Engineer: The target is Veg protein from Bacillota, possibly just one domain of it: MITLLEKNGLLKIRKDVEDCIGKKVILKANKGRKKTTVREGIIESAYPSIFVVKICNQYDNTRRVSYTYSDILTATVEITVCDGEERRIMIS

The starting antibody Fv is: VH: QVQLQESGPGLVKPSQTLSLTCSFSGFSLNSEVMGVGWIRQPSGKGLEWLAHILLTDDKDYNPSLKSRLTISKDTSKNQVSLKITSVTAADTAVYFCAHGWSIEWGFDYWGQGTLVTVSS VL: DIQMTQSTSSLSASVGDRVTITCRASQSVGDYLNWYQQKPGKAVKLLIYYASDLVSGVPSRFSGSGSGTDYTLTISSLQQEDFATYFCQQTDDNPLTFGQGTKLEIK

Predicted starting complex, target first:
Amino acid sequence: MITLLEKNGLLKIRKDVEDCIGKKVILKANKGRKKTTVREGIIESAYPSIFVVKICNQYDNTRRVSYTYSDILTATVEITVCDGEERRIMIS
Amino acid sequence: QVQLQESGPGLVKPSQTLSLTCSFSGFSLNSEVMGVGWIRQPSGKGLEWLAHILLTDDKDYNPSLKSRLTISKDTSKNQVSLKITSVTAADTAVYFCAHGWSIEWGFDYWGQGTLVTVSS
Amino acid sequence: DIQMTQSTSSLSASVGDRVTITCRASQSVGDYLNWYQQKPGKAVKLLIYYASDLVSGVPSRFSGSGSGTDYTLTISSLQQEDFATYFCQQTDDNPLTFGQGTKLEIK
């Protein structure tokens, strides 16, 4: 059973992600308690339950990684938007 | 073009603090997740990761050594430093600093290494 | 901790040979597996990252393969300059760990 606050939080996160399509982001993911994975990419697309980030390395290889809006809600992934000035999408 | 160089004391006495400095140049600063790590290699042995620090100031330490390690950076001097407290003979090794565009994709540029010997 | 095992510590081969070096992780590492080359007096070089992606400027005779726990580095036609020690490394979880190395020697 999803609470009303959880549903409203997911909808707000999706809207904030949609508004940031095309923007550079830093993603911090807590893989277990031993490691925080830090990635830099561009929000490429957003879908009803997931969004996709394109990550390029210095060799111009690309990887696409998807995240759920629940990942943001639970703080499993922290997103910082880098649009000229550092900005955060911190949704609860 | 990308260059890293380790600087260290050569010889350290047991129980003292080992201080290492990595000086680097030739990096484009267009990735916020680039980082510098420290890896050591005892004579004739394998490589042991010690710590790394990202441009974002996110840090990770080898848990087996975490209580003795401190990593820091000075971006105005293009330097990353590592301190290892309470050294013993087991800390004798060649110490490397190395750069990664993203640490999860490996360390793409390494220094030549600096030998540190812990001896009375 | 994720233990990386290179079952062969030393391997003898001749110029022109096809050489395969293996690496096994104690648990799946999700292709976060890198390969390095180390020669005495030289800086360590990254050859392969993300299991199979070749670093720009590394000769195409080098390739990486595998998934999960089992990974291989292949040199398709060994050259004189390829005699070195080769290390695998996982970056899936902390501590980051290396295999103990495989020394490739002239037969």

Where does it sit?

Analyst: The structures and binding effects here are all a model's predictions, and none is measured. I mark antibody residues HC or LC for heavy or light chain, numbered sequentially along each; target residues have no prefix. The Fv covers a strand surface including I26, K28, V38, R39 and E40. It also reaches a basic loop at K34 and K35, and the stretch from I55 to R63.

Engineer: What happens with HC S31Y, LC Y32L and LC Y49W?

Analyst: The mutant ranks lower, so the starting design remains our template. There, LC Y32 hydrogen-bonds to R39, framework residue LC Y49 bonds to N57 and N61, and HC S31 grazes E40. Losing both tyrosine hydroxyls may hurt, but the mutant cannot be placed reliably.

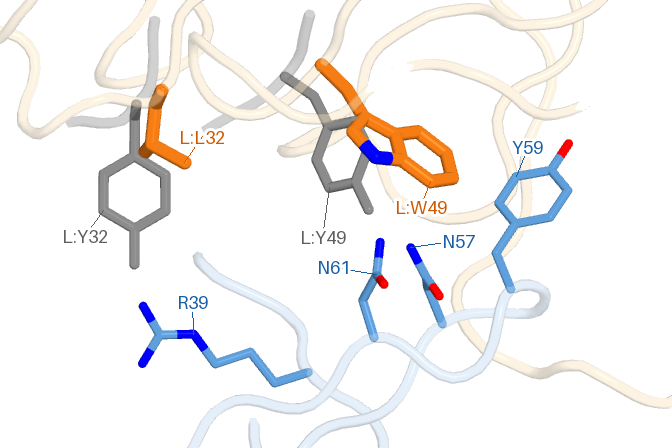
LC Y49W and LC Y32L are shown with R39, N57, Y59 and N61, with old side chains gray, new ones orange and target residues blue. The close-ups each come from a single predicted structure, whose polar contacts are dashed; a bond that most other predictions lack is treated as absent in the text.

Engineer: And HC S31K with HC D58Q?

Analyst: That pair is predicted to bind more weakly. In CDR-H2, HC D58 forms a salt bridge with K28 and rests against V38; neutral glutamine contacts T36 instead. HC K31 hardly engages E40, and HC E32 loses its backbone bond there.

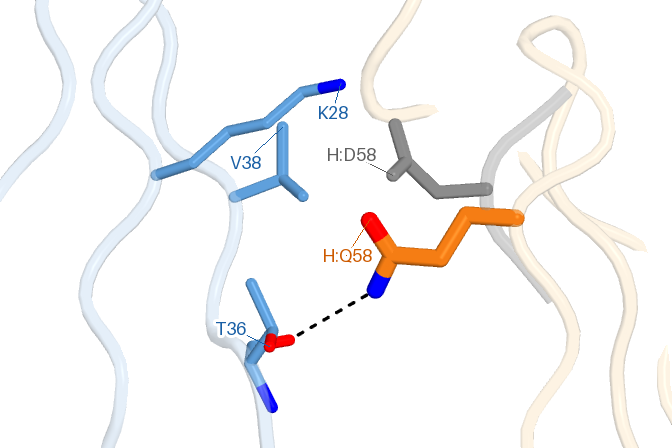
HC D58Q is shown with K28, T36 and V38.

Engineer: How about HC D58I with LC D93Q?

Analyst: It underperforms in silico. Isoleucine lies against K28 but cannot pair with its charge, while LC position 93 still only brushes K34 and K35. New polar contacts elsewhere apparently fail to compensate.

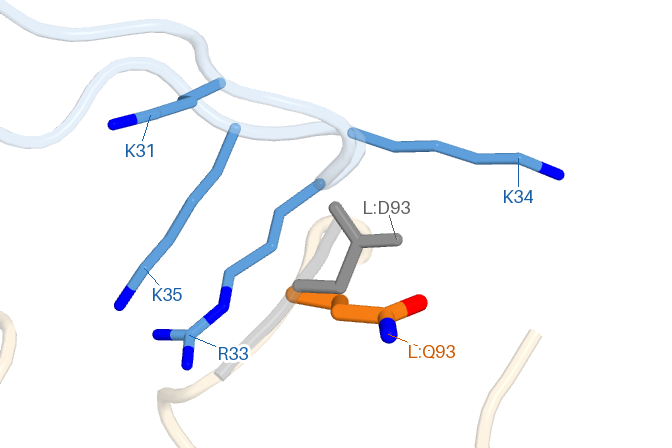
LC D93Q appears with K31, R33, K34 and K35.

Engineer: What about three tyrosines, HC L54Y, HC D58Y and LC D92Y?

Analyst: They bring a large predicted loss, with no dependable binding geometry. HC L54 and HC D58 both touch V38 in the template, so two rings might crowd it. The mutant also removes acids near K28 and K35.

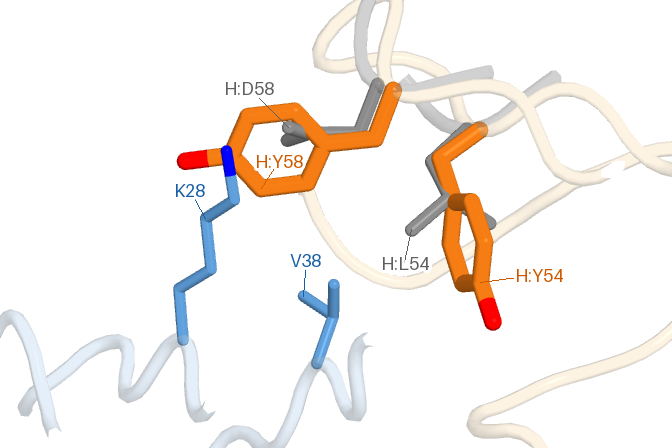
HC D58Y and HC L54Y are drawn with K28 and V38.

Engineer: How do HC E32L and HC D60E fare?

Analyst: This mutant ranks higher and becomes the template. In CDR-H1, leucine keeps the contact with I26, plausibly suiting that hydrophobic side chain better than glutamate, although the backbone bond to E40 is absent in this model. The longer HC E60 turns a faint contact with T36 into a hydrogen bond to its backbone. Either mutation could be responsible.

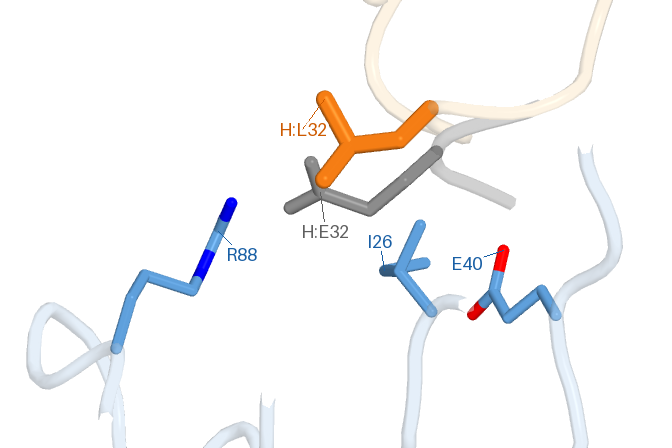
HC E32L is shown with I26, E40 and R88.

Engineer: Then LC Y49L with LC Y50M?

Analyst: The pair is predicted to be severely damaging. In the template, LC Y49 meets N57, Y59 and N61, and LC Y50 lies against R63. The replacements offer neither rings nor hydroxyls, a possible cause, though the mutant's position on the target is uncertain.

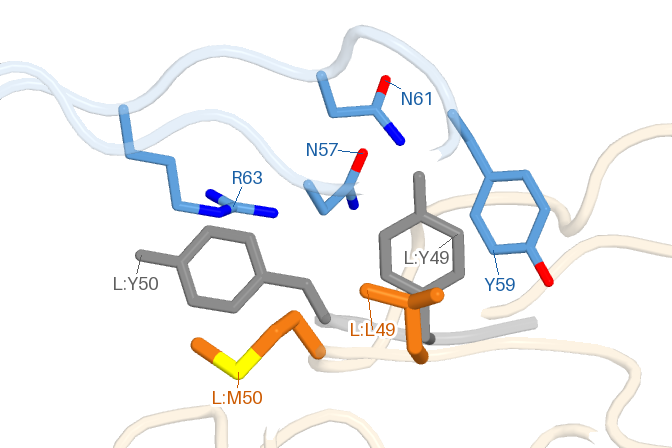
LC Y49L and LC Y50M appear with N57, Y59, N61 and R63.

Engineer: In CDR-H3, what do HC W101Y, HC I103T and HC D108N do?

Analyst: Together they are predicted to bind more tightly, and all three carry forward. HC Y101 preserves the packing against N57 and Q58. HC T103 hydrogen-bonds to K35, where isoleucine has no stable contact. HC N108 keeps the bond to Q58 and adds packing against Q58 and Y59, while HC W105 gains a backbone bond to Y59. These additions seem to outweigh a few lost contacts, including the LC Y49 bond to N57.

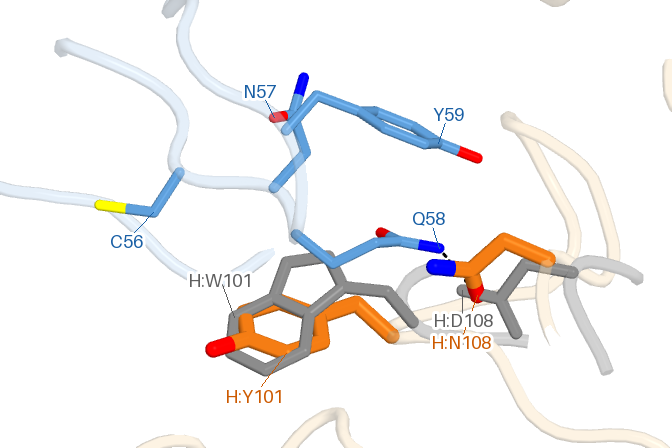
HC W101Y and HC D108N are shown with C56, N57, Q58 and Y59.

Engineer: What of LC Y49W, LC N94E and LC P95D?

Analyst: That mutant ranks far lower. Tryptophan touches N57, Y59 and N61 but drops the hydrogen bond to N61. In CDR-L3, LC E94 gives up asparagine's packing against K34 and K35, and neither new acid forms a salt bridge. Removing the proline may also reshape the loop.

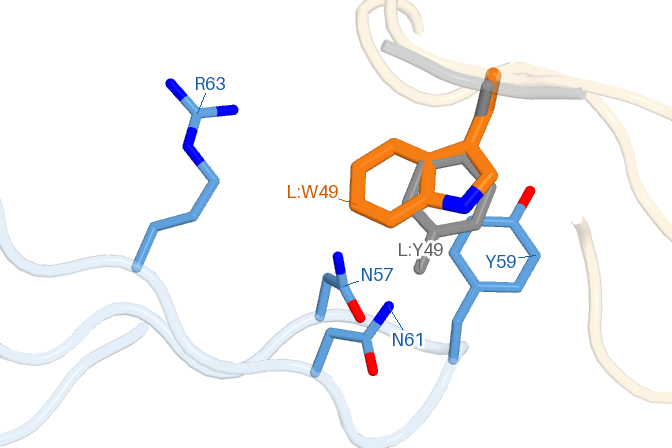
LC Y49W is drawn with N57, Y59, N61 and R63.

Engineer: And HC N30S with HC V36F, in CDR-H1?

Analyst: They are predicted to be tolerated, ranking about level, so the template stays. Serine loses only glancing contacts with K24 and E40, and HC position 36 has no consistent target contact with either side chain.

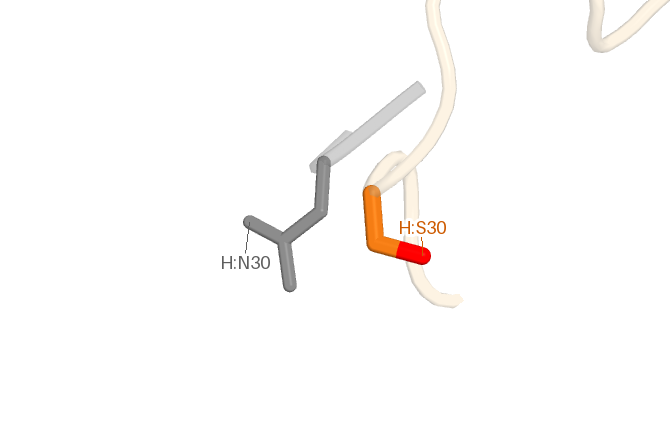
HC N30S is shown with no target residue near enough to draw.

Engineer: Suppose HC V36F comes with HC L54I and HC S102G?

Analyst: That combination outperforms the template in silico and replaces it. HC I54 sits against V38 as leucine does, HC G102 loses a marginal touch there, and HC F36 stays off the target. Isoleucine's branching or glycine's flexibility might improve the fit, but the contacts do not explain the gain.

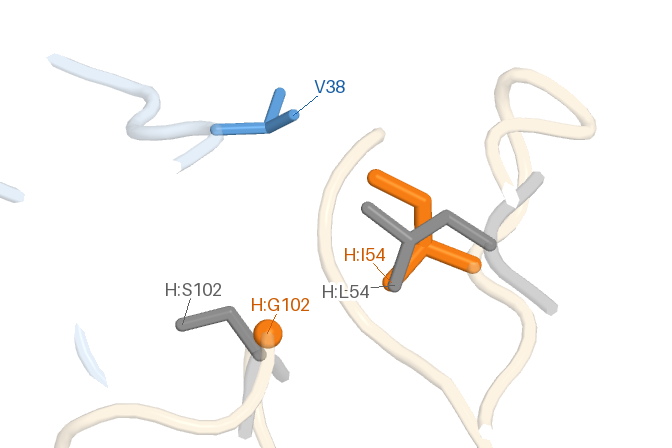
HC L54I and HC S102G appear with V38.

Engineer: What about HC L32Y and HC Y101N?

Analyst: Predicted binding is much weaker. HC Y32 retains I26 and adds C82. However, HC N101 scarcely reaches Q58, whereas the tyrosine covers C56, N57 and Q58 and makes a backbone bond to Q58. Losing that ring is the likelier cause.

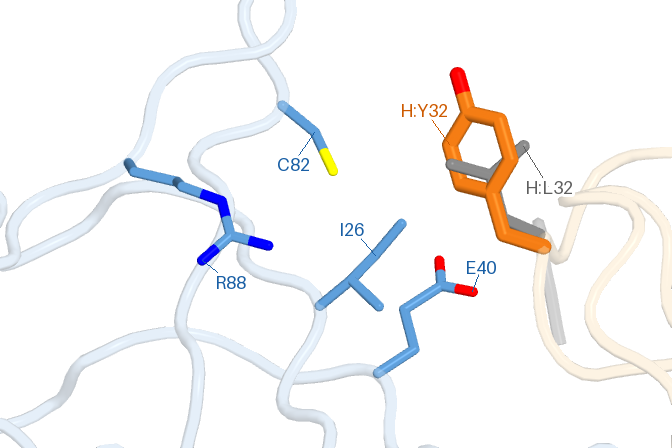
HC L32Y is shown with I26, E40, C82 and R88.

Engineer: How does HC T103D with HC W105S compare?

Analyst: It shows a large predicted loss, even though HC D103 turns the hydrogen bond with K35 into a salt bridge. HC W105 lies against N57 and R63 and bonds to Y59 through the backbone. Serine keeps almost none of this, probably because it is too small to fill the space.

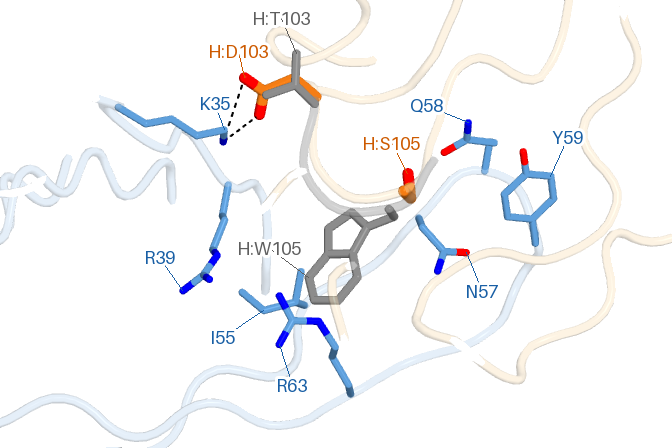
HC W105S and HC T103D are drawn with K35, R39, I55, N57, Q58, Y59 and R63.

Engineer: And HC L32R, HC D58Y and HC E60H?

Analyst: The mutant ranks lower. Both salt bridges from CDR-H2 disappear, HC D58 to K28 and HC E60 to K35, although the replacements still touch the target. HC R32 keeps I26 and bonds to the E85 backbone, but brings a positive charge near R88. All three changes plausibly worsen the charge match.

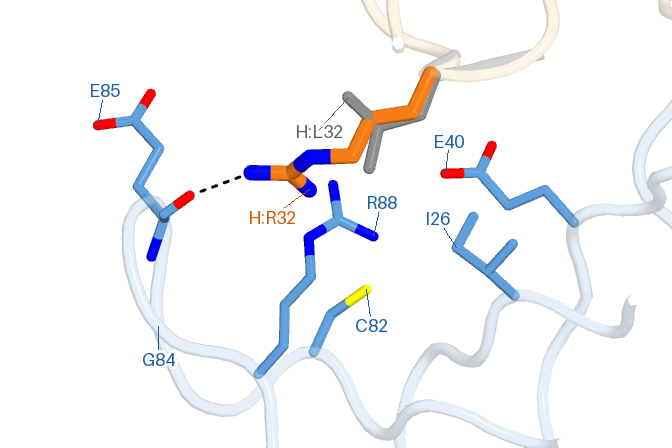
HC L32R appears with I26, E40, C82, G84, E85 and R88.

Engineer: What comes of HC E104D, HC W105T and LC D93S?

Analyst: They underperform badly in silico. The shorter HC D104 still contacts T37 and pairs with R39, so suspicion falls on the others. HC T105 holds Y59 but lacks tryptophan's packing against N57 and R63, and LC S93 loses the aspartate's bonds to the backbone of K34 and K35.

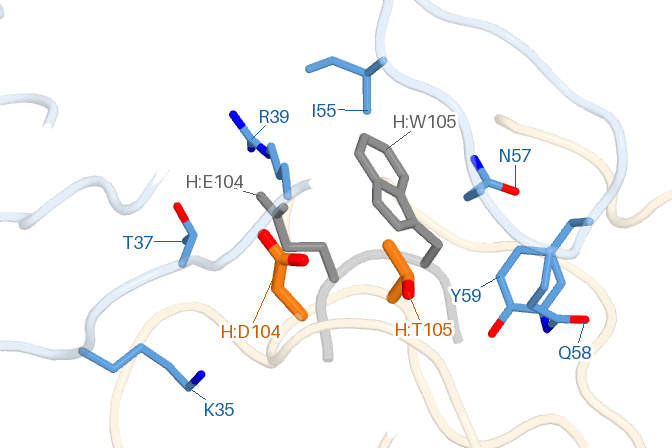
HC W105T and HC E104D are shown with K35, T37, R39, I55, N57, Q58 and Y59.

Engineer: How about HC N30P with HC I54F?

Analyst: That ranks far lower. HC F54 still meets V38, and HC P30 gives up only a slight touch on K24. Elsewhere, the HC L32 backbone bond to E40, the HC E60 salt bridge and the HC Y101 contact with C56 vanish. A rigid proline or a bulkier ring may shift the loops.

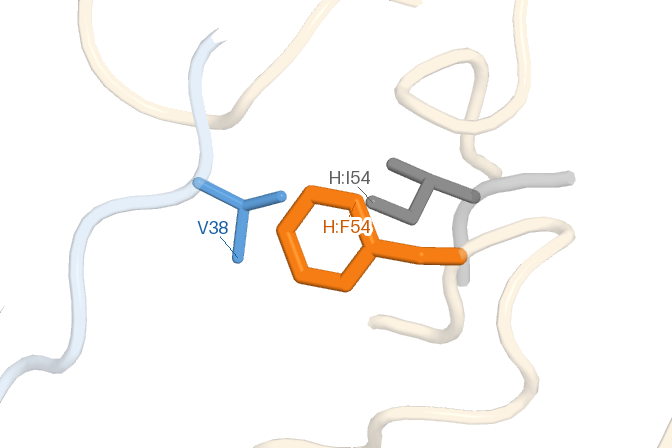
HC I54F is drawn with V38.

Engineer: Then HC L32D, HC G106I and LC D93W?

Analyst: They are predicted to be highly damaging, and no trustworthy complex emerges. Aspartate puts a charge where leucine meets I26, isoleucine adds bulk where glycine makes a backbone bond to Q58, and tryptophan replaces the acid holding the K34 and K35 backbone. Any of these could contribute.

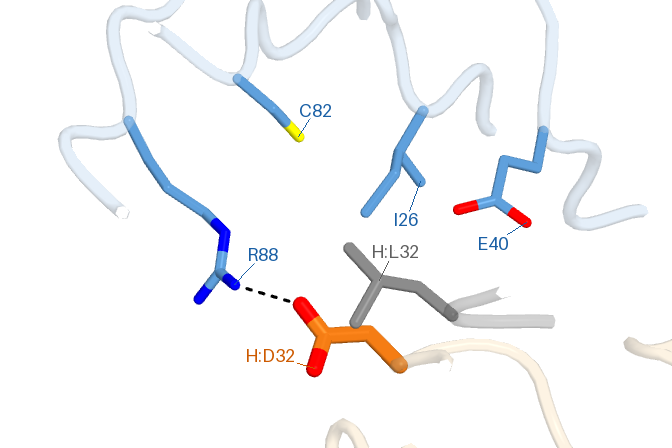
HC L32D appears with I26, E40, C82 and R88.

Engineer: What if HC I54L, HC Y101W and HC T103I restore three starting residues?

Analyst: The mutant is predicted to bind far more weakly. HC L54 keeps V38, but HC W101 lacks tyrosine's contact with C56 and backbone bond to Q58. HC I103 touches K35 without a hydroxyl to bond with it. This supports the template's three residues as a group, without separating them.

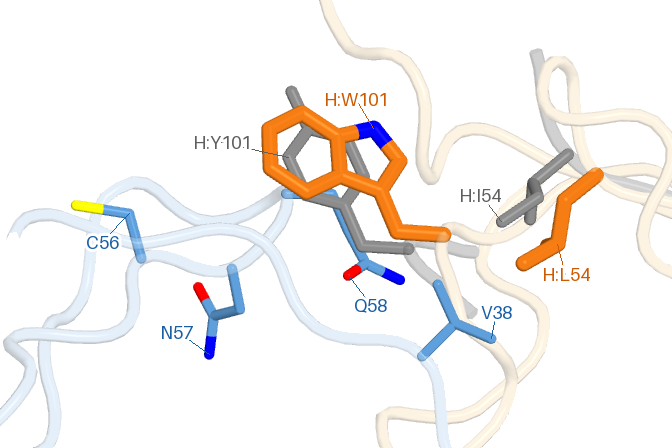
HC Y101W and HC I54L are shown with V38, C56, N57 and Q58.

Engineer: And HC S31R, LC Y49M and LC D93L?

Analyst: The result is a large predicted loss. HC R31 replaces serine's hydrogen bond to E40 with a salt bridge and reaches the C56 backbone. But LC M49 loses the bond to N61 while keeping Y59, and LC L93 loses the bonds to the basic loop. Those losses may outweigh anything arginine adds.

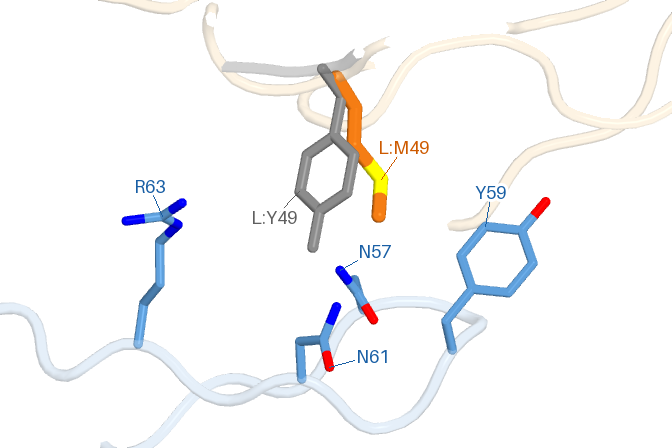
LC Y49M is drawn with N57, Y59, N61 and R63.

Engineer: Which design is best overall?

Analyst: The one carrying HC E32L, HC V36F, HC L54I, HC D60E, HC W101Y, HC S102G, HC I103T and HC D108N, with LC unchanged. It ranks far higher than the start, and its interface is predicted with confidence: VH: QVQLQESGPGLVKPSQTLSLTCSFSGFSLNSLVMGFGWIRQPSGKGLEWLAHIILTDDKEYNPSLKSRLTISKDTSKNQVSLKITSVTAADTAVYFCAHGYGTEWGFNYWGQGTLVTVSS VL: DIQMTQSTSSLSASVGDRVTITCRASQSVGDYLNWYQQKPGKAVKLLIYYASDLVSGVPSRFSGSGSGTDYTLTISSLQQEDFATYFCQQTDDNPLTFGQGTKLEIK

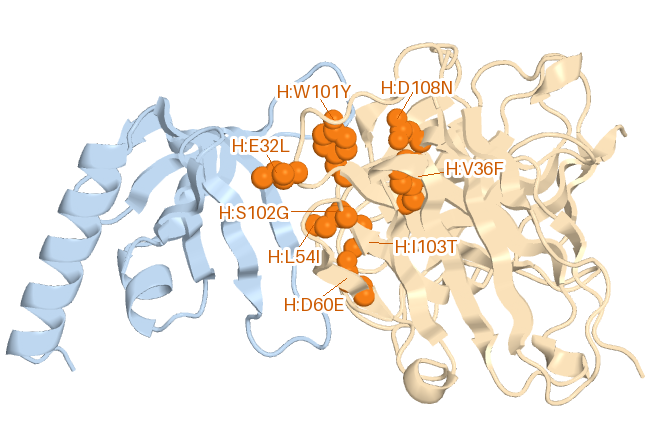
The whole complex is shown with the target pale blue, the binder pale orange and side chains that differ from the start as orange spheres.

Engineer: So what does this target want from a binder?

Analyst: The mutations come in groups, so each position's preference is an inference. On the strands, the predictions favor modest hydrophobic side chains: HC L32 on I26, with HC V33 and HC I54 on V38. From C56 to R63 they favor aromatics, namely HC Y101, HC W105, LC Y49 and LC Y50, with HC G106 and HC N108 bonding to Q58.

They also favor well-placed acids: HC D58 for K28, HC E60 for K35, HC E104 for R39, LC D53 for R63 and LC D92 for R33. HC T103 and LC D93 add hydrogen bonds to the basic loop.

The predictions argue against shrinking the CDR-H3 aromatics, replacing LC Y49, removing the acid from HC D58 or LC D93, or putting a ring at HC position 54. An added salt bridge does not appear to make up for lost aromatic packing and hydrogen bonds.